A minibinder against an actinomycete Tat signal sequence protein

The target is a Tat pathway signal sequence domain protein from Actinomycetes, possibly just one domain of it, and its partner is a 71-residue minibinder with three helices.

Target sequence: MNLRNVSRKFGMSLAAGAVVLTATPAASAATAPTPVPAVSRFKTLADYAKQRDAAREAARASGSTLRPSCAEGIMRSKGNDLMVSAELAYQEPTLGMLRARSSTDGPWERFRICYDGTSDTIYSVGAQRYVSAEVATPGEKNGMLRAHATLINAWERFRLQCGSVYCSIRSLANDRLVSAELQYTGADYGMLRARSTTTGDWELFW

Starting binder: MGSPLSKEAKKEVKSNLMEVADDPEEFFALIKEMAKSGGLKNEKQMIDYLLKQFKDDKEMQKLLKKYKKML

Computed backbone of the complex, before any changes:
């Protein structure tokens, strides 16, 4: 019940990244210790999944409560071997669109992926926002992934399922796999969308 | 032509909205964040979307229609 109520109870703390500038008082400092540990790194998404699964198994084996596990790294599309970027120079309604288009490792290409025991969330380091699958949008942008959210709701939940090298990314909002749209052109080339029911090179990431 | 919410997503959305069902300010704040997450422009669009997603859920129909009238 109460993790969602924690965000309401502290009001601004989950959204505070962008909104804390309004000087919500030190009441947020009374929250349970949420450490800001050194962020683990992953070289590939499969390495993230190995770390996640090892943490889950260690907690189960010791009878401990699983602590959320996070790691930071780069995602690449198998389809074109390019890095996923969050497009921070775009304007609404595509500000923060995820695209598989970069050959450069910068803040726009860095993501923090966390597992809370039920789902993976994807956080853009450059945008300082969670990635959503926009599954209510009609048309060719249905399911577009955007780094725009400040809270974790149903649209920010994913499931990474990995073999030894490649992972699929499933949006739990619509139960579809994320595709890199390599047939799109221009500013939409490589757009990530939660739309597929089958796995091909466009649905695999590393 | 949006894609349907999964059963698990519907369960979470309903649980979260029911927790704030008696507080209009918190209800609309949550609806506004859901509209952003879902790729919709405003609270009205999100409520209309949810009315379709929950068309067979009498409890959700009652709640969403109650708050739609307040727009």
């Amino acid at each position: 019940m109460n993790l969602r109520n924690v965000s309401r109870k502290f009001g601004m703390s989950l959204a505070a990244g962008a909104v804390v500038l309004t000087a919500t008082p030190a009441a947020s400092a009374a929250t349970a210790p949420t450490p800001v540990p050194a962020v683990s790194r992953f070289k590939t998404l499969a390495d993230y999944a190995k770390q996640r699964d090892a943490a889950r198994e260690a907690a189960r084996a010791s009878g401990s409560t699983l602590r959320p596990s996070c790691a930071e790294g780069i995602m690449r599309s198998k389809g074109n071997d390019l890095m996923v970027s969050a497009e921070l120079a775009y304007q609404e309604p595509t500000l923060g669109m995820l695209r598989a288009r970069s050959s450069t490792d910068g803040p726009w290409e860095r993501f923090r992926i966390c597992y809370d025991g039920t789902s993976d969330t994807i956080y853009s380091v450059g945008a300082q926002r969670y990635v959503s699958a926009e599954v209510a949008t009609p048309g060719e942008k249905n399911g577009m992934l955007r780094a725009h959210a400040t809270l974790i709701n149903a649209w920010e939940r994913f499931r990474l399922q990995c073999g030894s090298v490649y992972c699929s990314i499933r949006s739990l909002a619509n139960d579809r796999l994320v595709s890199a749209e390599l047939q799109y052109t221009g500013a939409d080339y490589g757009m990530l969308r939660a739309r597929s029911t089958t796995t091909g090179d466009w649905e695999l990431f590393w | 032509m949006g894609s349907p919410l999964s059963k698990e997503a519907k369960k979470e959305v309903k649980s979260n909205l029911m927790e704030v069902a008696d507080d209009p300010e918190e209800f609309f704040a949550l609806i506004k964040e859901m509209a952003k997450s879902g790729g919709l422009k405003n609270e009205k669009q999100m409520i209309d979307y949810l009315l379709k997603q929950f068309k067979d859920d009498k409890e959700m129909q009652k709640l969403l229609k109650k708050y739609k009238k307040m727009l």

The site combines strands and loops, including target residues V135 to T137, N153 to R159 and L172 to D175. Binder residues L5, V13, M34, S37 and M46 gather around the target's W155, while the binder's S3, S6 and G38 make backbone hydrogen bonds nearby. All structures and outcomes here come from computation rather than measurement. Each variant is built on the best design so far, called the reference.

Judged against the starting reference, M46->Y confers greatly diminished predicted binding. M46, in the binder's third helix, rests against target W155, and with tyrosine there the binder cannot be placed reliably. A rigid ring may not fit where a flexible methionine does.

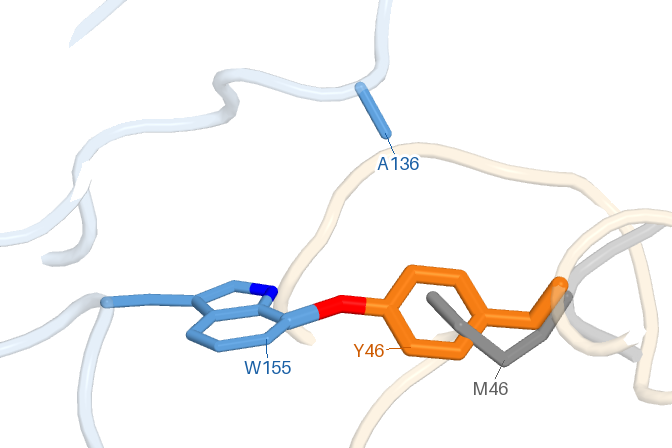
M46->Y beside target A136 and W155, with the old side chain gray, the new one orange and target residues blue. In every panel, a dashed line is a polar contact in that particular model; the description keeps to bonds found in a majority of the models.

If S6->N, L30->V and Y49->V are introduced together, binding is predicted to weaken sharply. In the reference, binder S6 hydrogen bonds to the backbone of target L172 and A173, L30 grazes target N153, and Y49 lies against target A136. The variant yields no dependable complex, and the loss cannot be assigned to any one mutation.

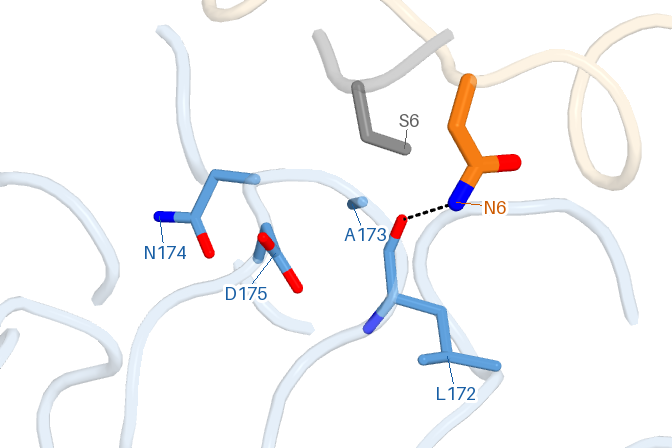
S6->N with target L172, A173, N174 and D175.

The L5->F variant shows reduced predicted binding. From the binder's opening loop, phenylalanine meets target W155 just as leucine does, so the contacts alone do not explain the decline.

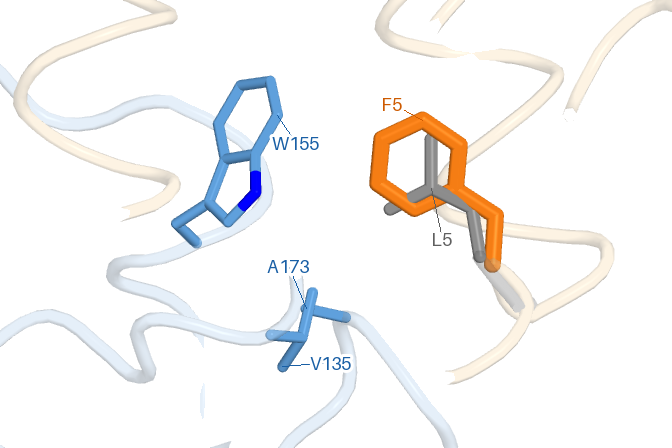
L5->F with target V135, W155 and A173.

Compared with the reference, V13->Y confers much poorer modelled binding. The small valine in the binder's first helix touches target W155, whereas the tyrosine variant has no trustworthy placement. Space beside the target's indole ring is probably limited here.

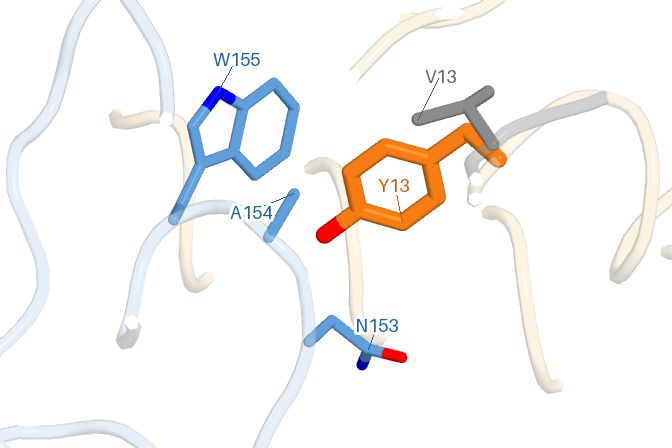
V13->Y with target N153, A154 and W155.

If L5->I is introduced, binding is expected to weaken. Isoleucine only brushes target W155 and A173, and binder S3 loses its backbone hydrogen bond to target V135, although some packing is gained elsewhere. Branching closer to the backbone may keep isoleucine from reaching the ring as leucine does.

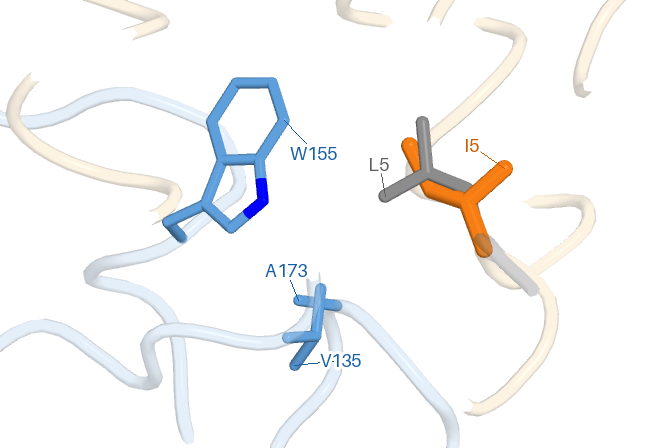
L5->I with target V135, W155 and A173.

The E12->F variant shows lower computed binding. E12, in the binder's first helix, both lies against target R157 and forms a salt bridge with it. Phenylalanine keeps the packing and adds target A154, with new hydrogen bonds appearing elsewhere, but these apparently do not repay the lost charge pair.

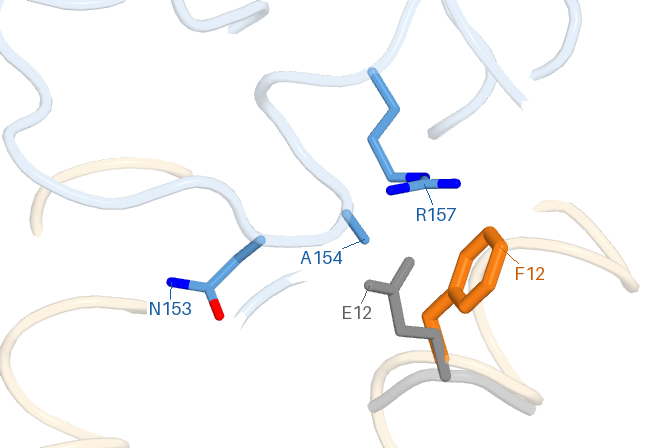
E12->F with target N153, A154 and R157.

Against the reference, E12->W confers diminished predicted binding. Tryptophan spreads over target A154, R157 and L172, and binder E8 gains a salt bridge to target R159. Again, broader contact seems a poor exchange for a carboxylate beside target R157.

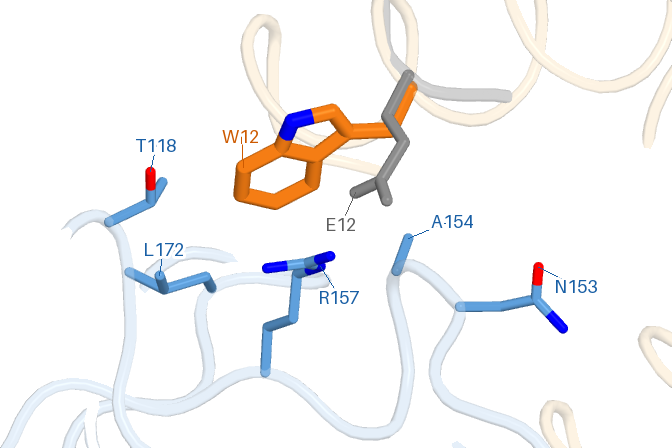
E12->W with target A154, R157 and L172.

If V20->Y is introduced, binding is predicted to improve, and this variant becomes the reference. The valine, in the binder's first helix, touches target R8, while the tyrosine has no consistent partner on the target at this stage. The contacts leave the gain unexplained.

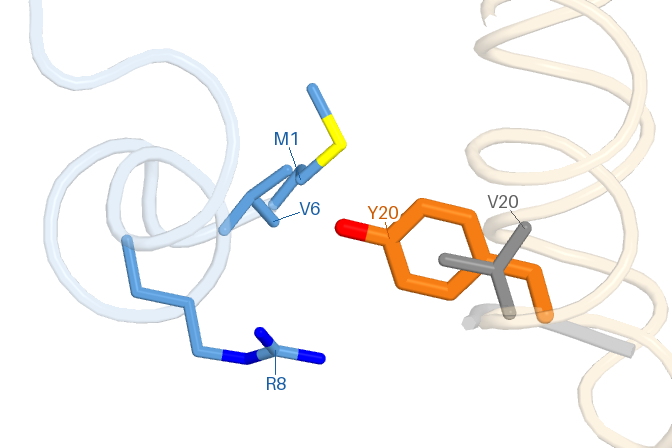
V20->Y with target M1, V6 and R8.

The variant carrying M1->L, E12->K and E26->D shows reduced predicted binding. Binder position 1 stays at the fringe of the interface, and position 26 makes no lasting contact either way. Lysine at position 12 replaces the salt bridge with a positive charge close to target R157. Repulsion is the likeliest cause, although this mutation is not tested alone.

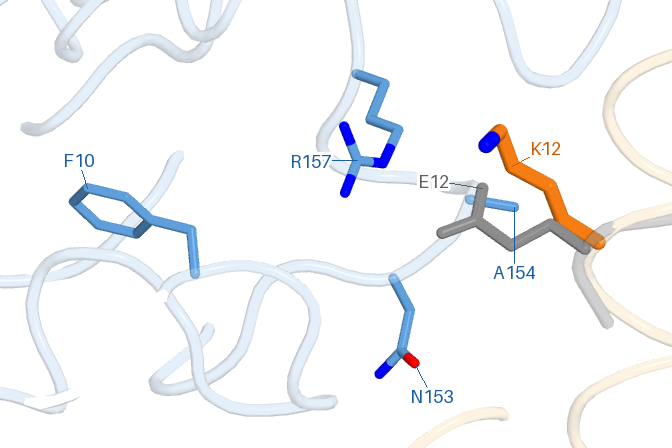
E12->K with target F10, N153, A154 and R157.

Judged against the reference, G2->M, S6->L and E26->A together confer far weaker modelled binding. Leucine leans on target N174 and D175 but lacks the serine's hydrogen bonds to target L172 and A173. Binder position 2 gives up its light contacts, and the new alanine just reaches target F10. Binder S3, A9 and E33 also lose interactions, suggesting a wider disturbance that cannot be traced to a single mutation.

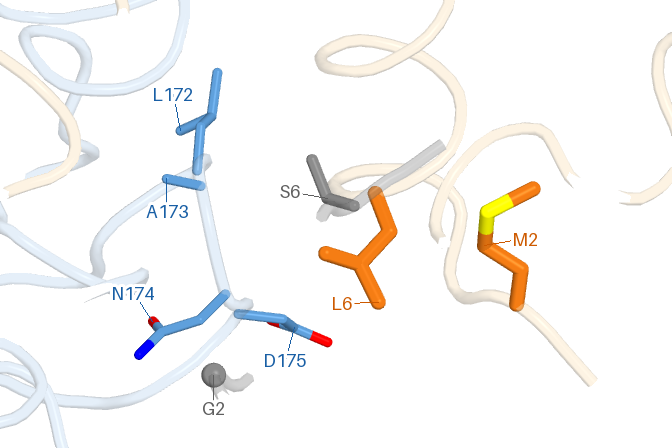
S6->L and G2->M, with the old binder laid onto the new pose, beside target L172, A173, N174 and D175.

If E19->V is introduced, binding is expected to weaken. Neither side chain at this first-helix position engages the target consistently, so the contacts offer no explanation. Valine's low helix propensity is one possibility.

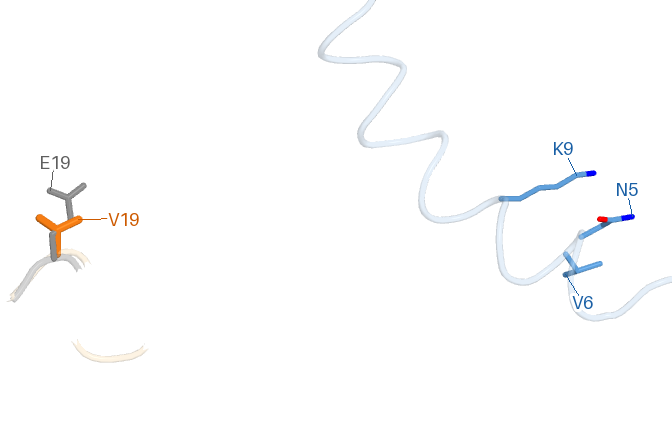
E19->V with target N5, V6 and K9.

The L5->I variant, now built on the binder containing Y20, again shows reduced predicted binding. Leucine touches target W155 and A173, whereas isoleucine keeps only W155. Backbone hydrogen bonds appear elsewhere, but binder E33 loses its bond to target T150. Taken with the phenylalanine result, this suggests that leucine's shape matters beyond its hydrophobicity.

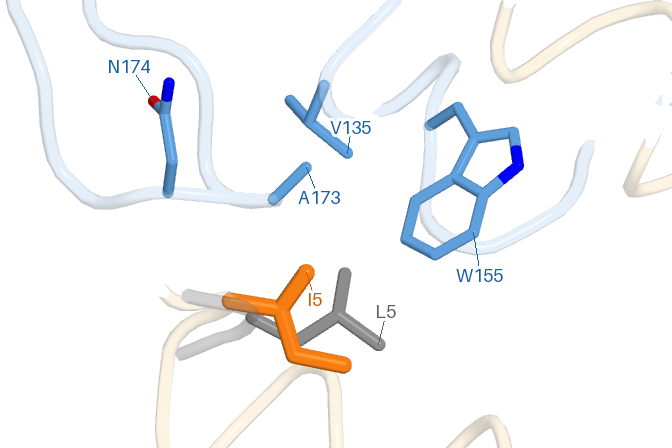
L5->I with target V135, W155, A173 and N174.

Relative to the reference, E12->I, V13->G and L40->P confer greatly diminished predicted binding. They replace the side chains that meet target R157, W155 and A136, respectively, and no reliable complex emerges. Glycine can also loosen a helix and proline constrain a loop, so any of them may contribute.

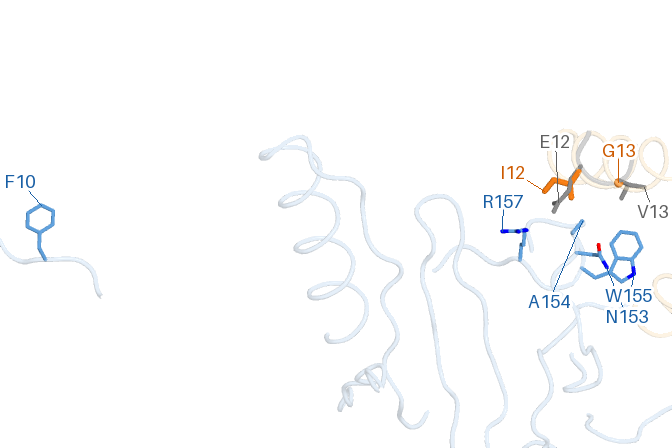
E12->I and V13->G with target A154, W155 and R157.

If G38->A is introduced, binding is predicted to improve. At the end of the binder's second helix, alanine keeps the backbone hydrogen bond to target A136, loses the one to target T137, and adds contact with target W155. Its methyl group plausibly fills a small gap beside the indole and may steady the helix. The mutation joins V20->Y in the reference.

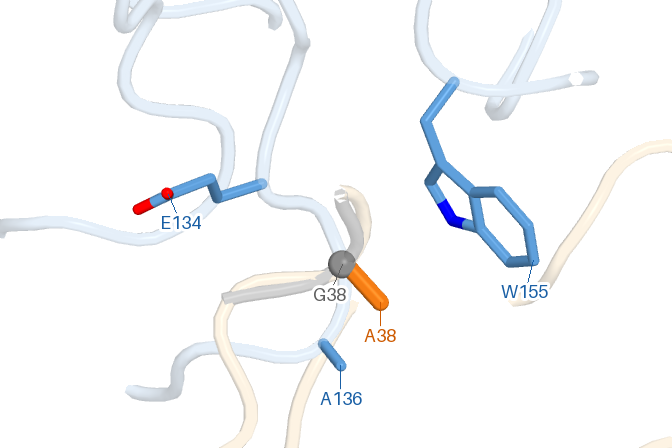
G38->A with target E134, A136 and W155.

The variant combining N16->Q, M34->Y and K36->E shows improved computed binding, and all three mutations are carried forward. In the binder's second helix, Y34 covers target N153 as well as the W155 that methionine touches. Binder Q16 loses a faint contact with target N153, and position 36 still only skims target E134 and H148. Elsewhere, binder E8 pairs with target R159 and binder E33 hydrogen bonds to target N153. The broader ring is an appealing explanation, but the gain belongs to the set.

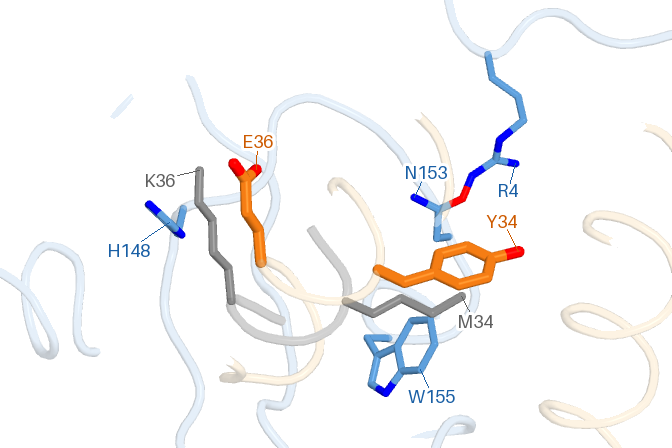
M34->Y and K36->E with target R4, H148, N153 and W155.

Judged against this new reference, Y34->F confers essentially no change in predicted binding. Phenylalanine covers the same target N153 and W155, suggesting that the hydroxyl is dispensable. Binder Q16 gains a hydrogen bond to target N153, while binder E8 loses its salt bridge. The reference keeps tyrosine.

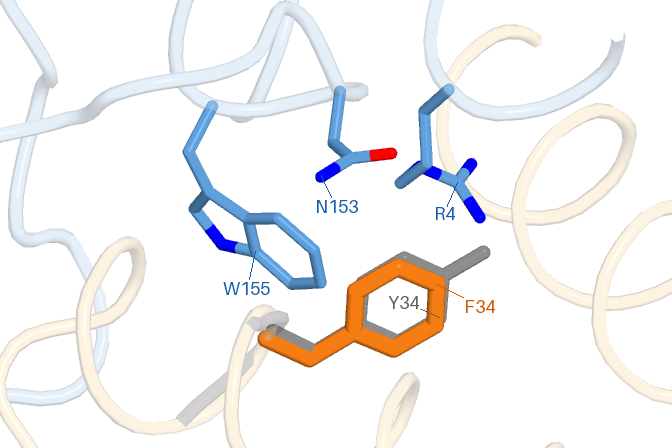
Y34->F with target R4, N153 and W155.

If E8->Y is introduced, binding is expected to stay about the same. This first-helix position trades its salt bridge with target R159 for packing against target L172, apparently an even exchange. Glutamate is retained.

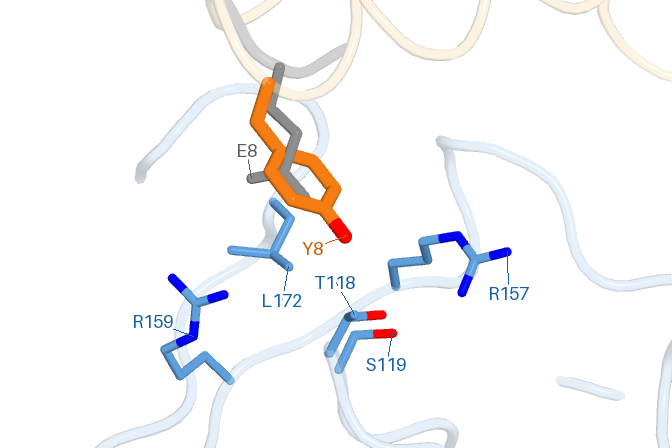
E8->Y with target R157, R159 and L172.

The M1->F variant shows practically unchanged modelled binding and is not adopted. The binder's first residue moves from grazing target A136 to grazing target T137, P138, G139 and N142, as might be expected of a loosely held chain end.

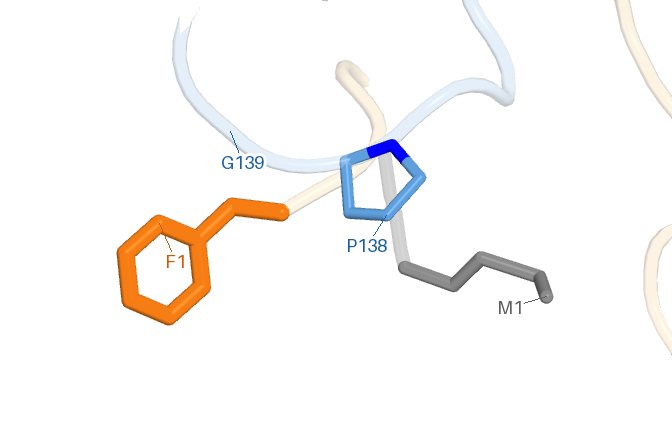
M1->F, with the old binder laid onto the new pose, beside target P138 and G139.

The best design overall carries N16->Q, V20->Y, M34->Y, K36->E and G38->A. It is predicted to bind far better than the starting binder, and its interface is modelled with confidence.

Final binder: MGSPLSKEAKKEVKSQLMEYADDPEEFFALIKEYAESAGLKNEKQMIDYLLKQFKDDKEMQKLLKKYKKML

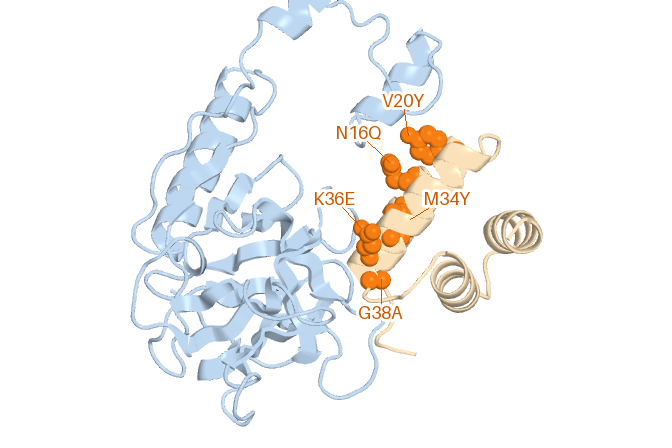
The final complex, with the target pale blue, the binder pale orange and the side chains that differ from the start as orange spheres.

The predictions favor a binder that surrounds target W155 with closely fitted side chains: leucine at 5, valine at 13, serine at 37, alanine at 38 and methionine at 46, with either tyrosine or phenylalanine at 34. Around this center, the favored design keeps binder S3 and S6 hydrogen bonded to the target's loops, L40 and Y49 against target A136, and glutamate at 12 paired with target R157. Tyrosine is preferred to valine at binder position 20 for unclear reasons, though it reaches target N2 in the final complex. Binder positions 1 and 8 each tolerate an aromatic replacement.

The predictions disfavor tyrosine at binder positions 13 and 46, isoleucine or phenylalanine at 5, valine at 19, and the loss of the negative charge at 12. Combinations that replace binder S6 also fare very poorly. Added hydrophobic surface appears useful only where it fits, and should not come at the cost of the salt bridge to target R157.